The target is a stress-response A/B barrel domain-containing protein from Burkholderiales.

Target sequence: MIKHIVMWNIRGETADKKRVSALFVKSRFETLIGVIPGLTSLEVGLDTSGVDYACDVVLYTEFADQQALENYATHPEHLRVKQEIGDLRISRYQVDYPWDVAETVERAI

Starting nanobody sequence: QVQLQESGGGLVQAGGSLRLSCAASGSSLSSYYTTWYRQAPGKQREWVATMLPGGGTVYASSVEGRFTLSRDNAKNTVYLQMNSLKPEDTAVYYCNLIKGTVSYWGQGTQVTVSS

Co-folded model of the target and the binder:
Amino acid sequence: MIKHIVMWNIRGETADKKRVSALFVKSRFETLIGVIPGLTSLEVGLDTSGVDYACDVVLYTEFADQQALENYATHPEHLRVKQEIGDLRISRYQVDYPWDVAETVERAI
Amino acid sequence: QVQLQESGGGLVQAGGSLRLSCAASGSSLSSYYTTWYRQAPGKQREWVATMLPGGGTVYASSVEGRFTLSRDNAKNTVYLQMNSLKPEDTAVYYCNLIKGTVSYWGQGTQVTVSS
């Protein structure tokens, strides 16, 4: 399993405008649930900390394997979402890593 | 079945204004994300602005401050007021309604801004 975690800052001159835009981004990514092959988990979170170094939005995704993640990058439904949210995302930070729950539990003990 | 009719396009000089209309039939606009896209010749379709079902609005940076969305629920119509028009705003403008994965498109209205 691959975890693909992306954080964005969202364009907006006020916290209220950023919140409306973040909710819109969240709603568009949630349309990918059940339509992307090998996308096994999707969650979008909005920051509540308000600290200066926080991003505004996180996309948390899990993919069955690396090929599923690569296919997602060019999938027509993902490209639709990117078109719908336009230039609302003004910075991007990303971590991708492999994960196996059974292996992780054994190593932690 | 939802049907959309765009109108209000035309030829205008730079600095001018136009108001586009997207009239819907078959369902209430208030249950949809109502989006304007535009497409210039030889370019990909570009997102312009969206009204959320709750009435919140979001704009592309290229139009923010110049374009304003509004909705008249009695007429089941969304308006795009376009002020301070520039030659780069020249395009066919499309109205799009989205709810989940369901999407409806209008046929488009031409906006031409001369310098």

All structures and effects described here come from a computational model, so they are plausible predictions that no experiment has checked.

The first mutant combines Y33A, T50Y and Y59W in the binder (numbered sequentially along the chain). Y33, in CDR1, lies against the target's F24 and S27 and hydrogen-bonds to S27. In CDR2, T50 also touches F24, and the backbone of Y59 hydrogen-bonds to the target's R11. Computed binding goes down, and the mutant cannot be placed reliably. Removing one ring beside F24 while adding another may spoil the fit, but the three effects cannot be separated. The starting design stays.

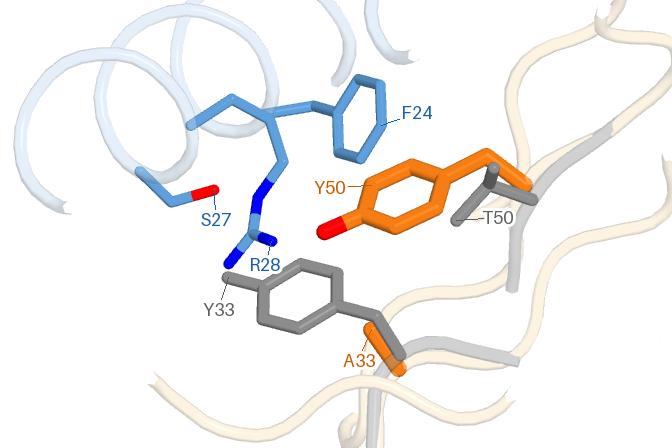
T50Y and Y33A overlaid on the earlier pose near target F24, S27 and R28, with old side chains gray, new ones orange and target residues blue. Only one of the repeated predictions is pictured each time, with dashes for its possible hydrogen bonds; the discussion ignores those that don't recur across predictions.

Next come G56I and V58I, both in CDR2. G56 only grazes the target's V20, while V58 rests on V20, S21 and F24 of the same helix. The pair lowers computed binding and is dropped. The model finds no dependable pose; perhaps the loop has too little room for the added branched side chains.

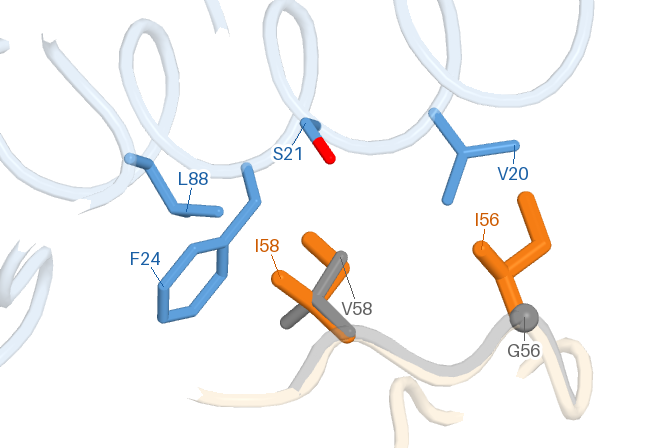
V58I and G56I overlaid on the earlier pose, with target V20, S21, F24 and L88.

The third mutant carries T50D, L52R and I98T. T50 and L52 of CDR2 both meet the target's F24, L52 also touches V20, and I98 of CDR3 contacts R28 and E84. Again computed binding goes down, with the pose uncertain, and the starting design is retained. A likely cost is the placing of two charges against a nonpolar patch, where they would shed water with little compensation.

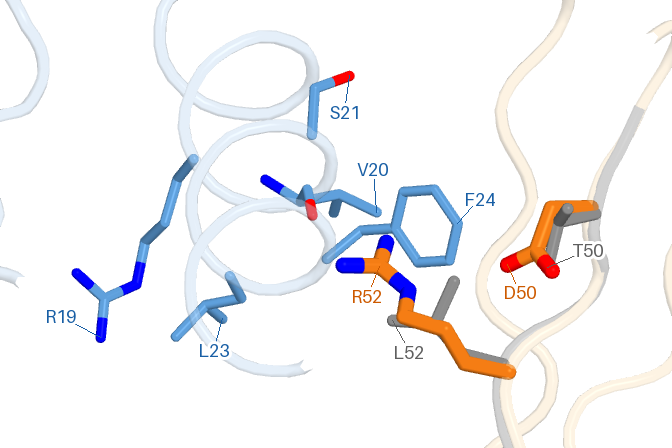
L52R and T50D overlaid on the earlier pose, beside target V20, L23 and F24.

Y33F removes just the hydroxyl from the binder ring that contacts the target's F24 and S27, the group able to hydrogen-bond to the serine. Computed binding goes up sharply, and this becomes the best design so far. F33 still touches both residues, without the hydrogen bond. A partly buried hydroxyl must repay the cost of leaving water, and this one may not have done so. The site appears to suit a plain aromatic ring.

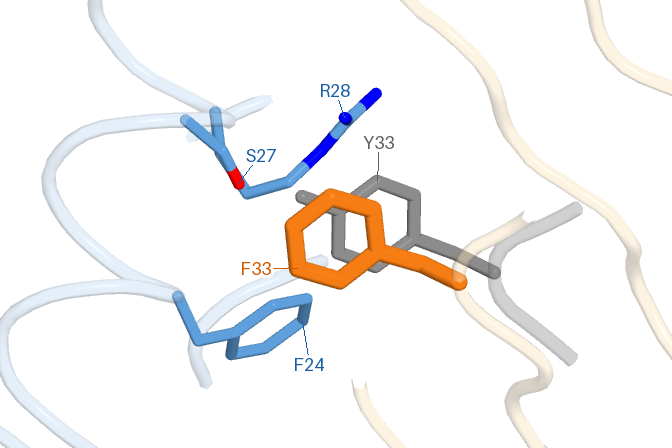
Y33F with target F24, S27 and R28.

On this new background, I98F puts a ring in CDR3 where isoleucine leans on the target's R28. Computed binding is essentially unchanged, so the replacement is not kept. F98 reaches F24 and S27 as well as R28, but the binder's W47 loses touch with target G86, and its G100 loses a backbone hydrogen bond to R28. The gains and losses plausibly cancel.

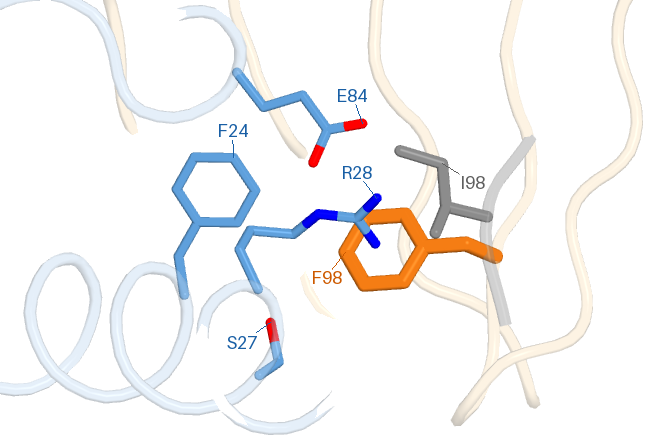
I98F among target F24, S27, R28 and E84.

T35L enlarges a CDR1 residue that has no lasting contact with the target. Computed binding goes down, and T35 stays. The leucine does reach the target's F24 and E84, so additional contact is not enough. It may crowd neighboring side chains or shield the E84 carboxylate from water.

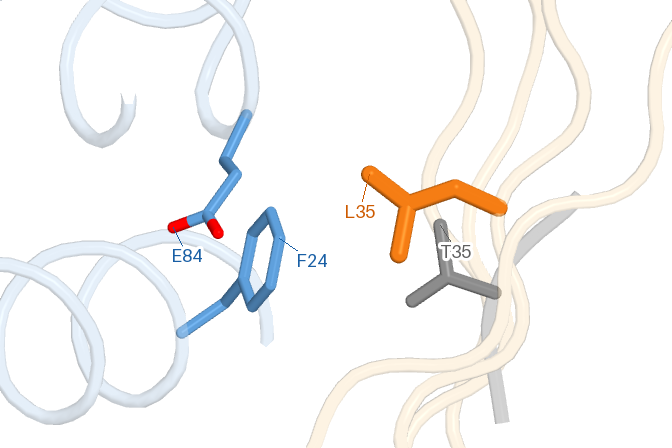
T35L with target F24 and E84.

In CDR2, T57P replaces a threonine that only brushes the target's V20. The result is a fall in computed binding, and the mutant is set aside. P57 skims the target's K17, and the binder's Y37 gains a hydrogen bond to the backbone of target E84. These contacts do not explain the fall. Proline lacks an amide hydrogen and restricts the backbone, which could distort this part of CDR2.

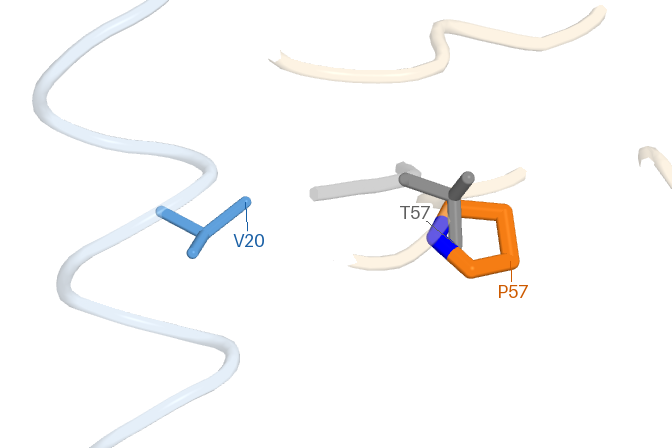
T57P near target V20.

The next mutant makes three CDR2 replacements, T50S, V58Q and Y59W. The old residues contact the target's F24 (T50), its V20, S21 and F24 (V58), and its R11 (the Y59 backbone). Computed binding goes down steeply, and no trustworthy pose emerges. Serine and glutamine offer F24 a more polar surface, which may contribute, although the bulky tryptophan could also be responsible. None is kept.

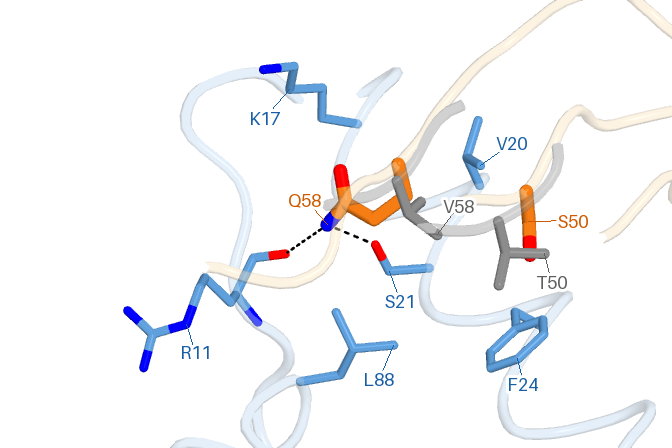
V58Q and T50S beside target V20, S21, F24 and L88.

L52Y alters only the CDR2 leucine that sits against the target's V20 and F24. A large drop in computed binding follows, and the Y33F design remains the best so far. With the pose uncertain, the new contacts are unknown. A long, rigid ring with a polar tip probably fits poorly where a compact aliphatic side chain lay against the helix.

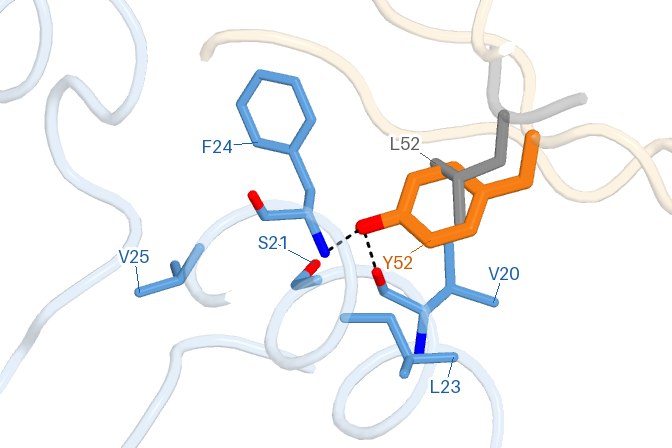
L52Y with target V20, S21, L23 and F24.

V58A, I98F and T101R are then made together. V58 touches the target's V20, S21 and F24, I98 touches R28, and T101 in CDR3 only skims the target's T31. Computed binding goes up, and all three are carried forward. A58 retains only the S21 contact, while F98 meets F24 and R28. R101 lies along the target's T31 and V35 and hydrogen-bonds to the T31 backbone. The binder's E64 is also no longer close to the like-charged target E13. Since I98F alone made little difference, the arginine's reach or the smaller residue 58 may matter more, but neither is tested alone.

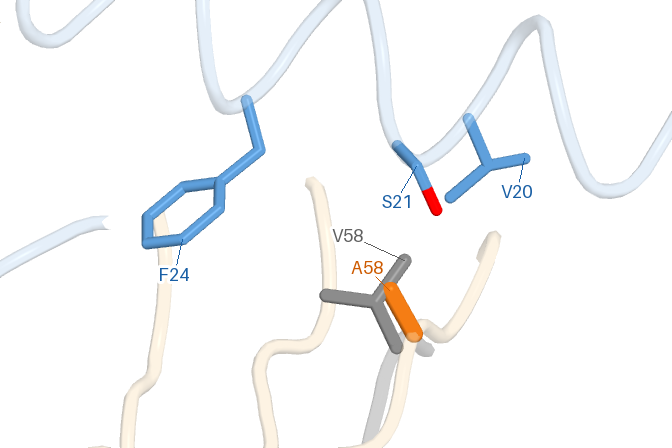
V58A facing target V20, S21 and F24.

T57P is now tried on this background, where the binder's threonine still makes only glancing contact with target V20. This time computed binding goes down a long way, and the proline is rejected. P57 holds no stable contact, and the nanobody takes a different pose. Two losses at a position that hardly meets the target suggest a role in maintaining the binder's own shape.

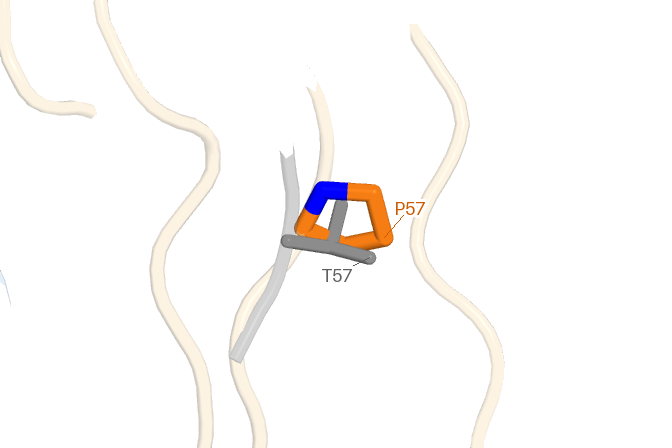
T57P, with the previous binder overlaid on the new pose.

Another mutant joins L52P, G100R and R101S. In the best design so far, L52 contacts the target's V20 and L23, the G100 backbone hydrogen-bonds to R28, and R101 engages T31 and V35. Computed binding falls heavily, so that design stands. P52 keeps only V20, R100 merely grazes target T31, and S101 has no regular partner. The binder's F98 also loses F24. New contacts from binder F33, T35 and Q44 to target L23, F24 and Q83, respectively, apparently cannot offset losses in two loops.

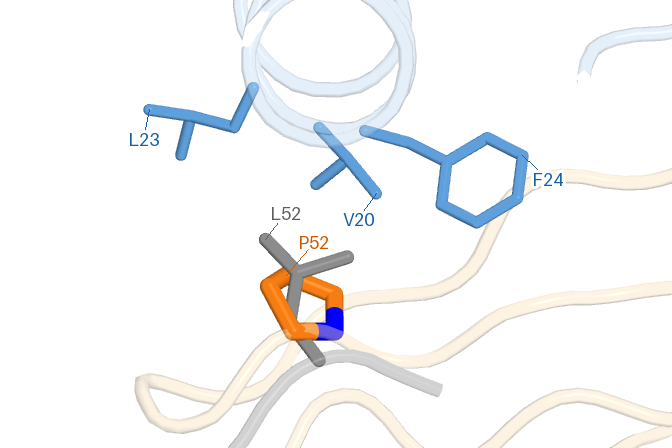
L52P with target V20, L23 and F24.

S31D and F98M come next. The binder's S31, in CDR1, has no persistent target contact, while F98 lies against the target's F24 and R28. Computed binding goes up, making this the best design so far. M98 keeps both contacts and adds the target's E84, perhaps because a flexible chain fits between the two helices more easily than a ring. D31 still has no steady partner, but an indirect or electrostatic contribution cannot be excluded.

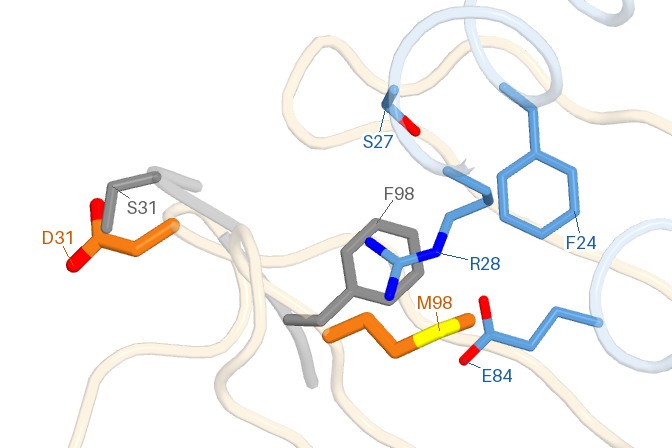
F98M and S31D, with target F24, S27, R28 and E84.

The following mutant has G56L, G100W and R101N. G56 lightly touches the target's V20, and G100 makes its backbone bond to R28. R101 now contacts the target's T31 and V35 and forms a salt bridge with E77, despite the like-charged R80 nearby. Computed binding goes down markedly, and the replacements are discarded. L56 rests on V20, but W100 only brushes S27, R28 and T31, and N101 keeps T31 alone. The binder's W47, A58 and S61 also lose interactions, though F33 gains target L23 and E64 pairs with target K17. Losing both the R28 bond and the E77 salt bridge may loosen the whole interface.

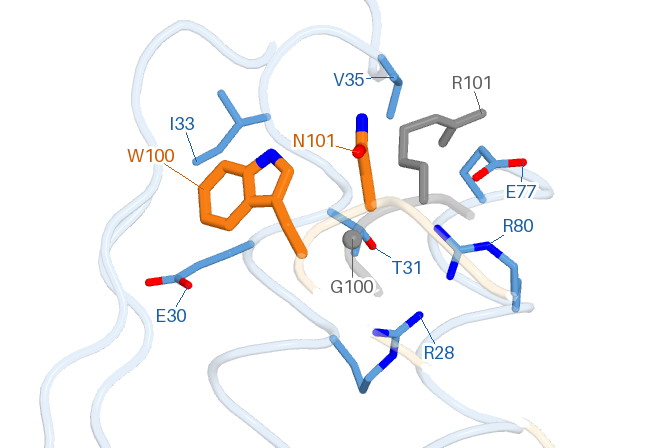
R101N and G100W near target R28, T31, V35 and E77.

Y59S shortens the CDR2 residue whose backbone hydrogen-bonds to the target's R11. With serine there, computed binding goes down, and the tyrosine is retained. The backbone bond survives, so the contacts do not account for the loss. The ring may help support the nanobody's own structure.

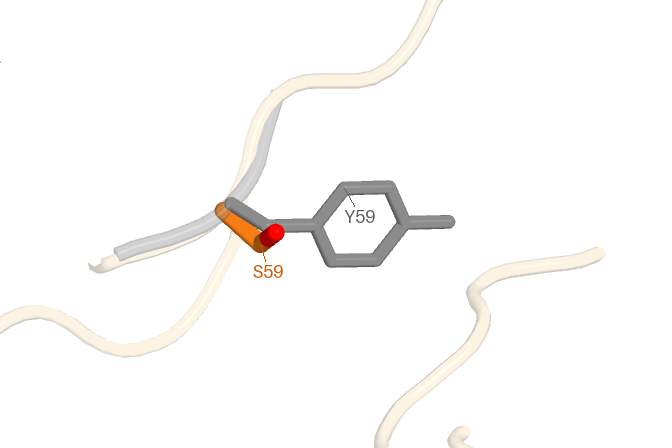
The Y59S replacement in the binder.

G100N changes only the CDR3 glycine bonded through its backbone to the target's R28. Computed binding goes down sharply, and the mutant is not kept. N100 makes no lasting contact. The binder's M98 trades target F24 and E84 for S27, and R101 loses target V35, although F33 again gains L23 and E64 pairs with K17. Arginine, tryptophan and asparagine at position 100 all forfeit the R28 bond, suggesting that the loop needs glycine's small size or backbone freedom.

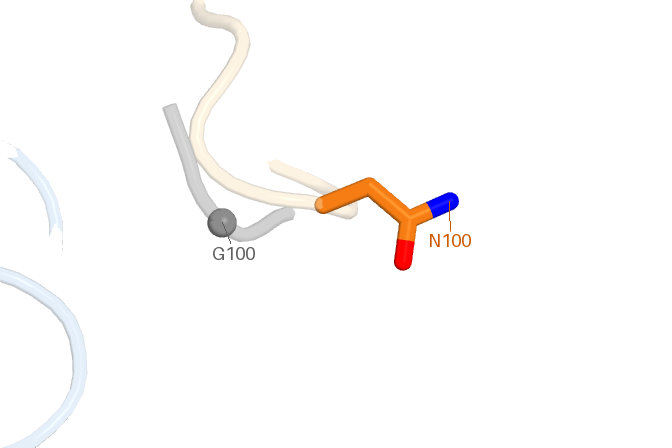
G100N, with the previous binder overlaid on the new pose.

The best design overall carries S31D, Y33F, V58A, I98M and T101R. Its computed binding is far above that of the start, and its interface is modelled with confidence.

Final sequence: QVQLQESGGGLVQAGGSLRLSCAASGSSLSDYFTTWYRQAPGKQREWVATMLPGGGTAYASSVEGRFTLSRDNAKNTVYLQMNSLKPEDTAVYYCNLMKGRVSYWGQGTQVTVSS

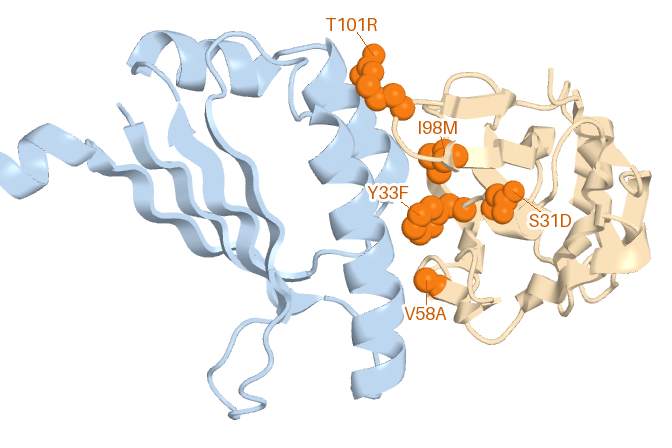
The final complex, with the target pale blue, the binder pale orange and side chains that differ from the start as orange spheres.

For this target, the predictions favor a closely fitted, mostly nonpolar surface around its F24, supplied by the binder's F33, W47, T50 and M98. Position 33 prefers a ring without a hydroxyl, the clearest single gain. Leucine at 52 suits the target's V20 and L23. Small alanine at 58 and flexible methionine at 98 are also favored, though each arrives with other replacements.

Polar interactions surround this patch. In CDR3, glycine at 100 preserves the backbone bond to target R28, and long, positive R101 reaches target T31, V35 and E77. Elsewhere, the binder's Y59 backbone and E64 hold target R11, S61 bonds to target D87, and Y37 bonds to the target's E84 backbone. The predictions argue against extra bulk at binder positions 35 and 52, proline at 57, trimming Y59 to serine and replacing G100. More tentatively, they discourage charged or more polar side chains facing the target's V20 and F24.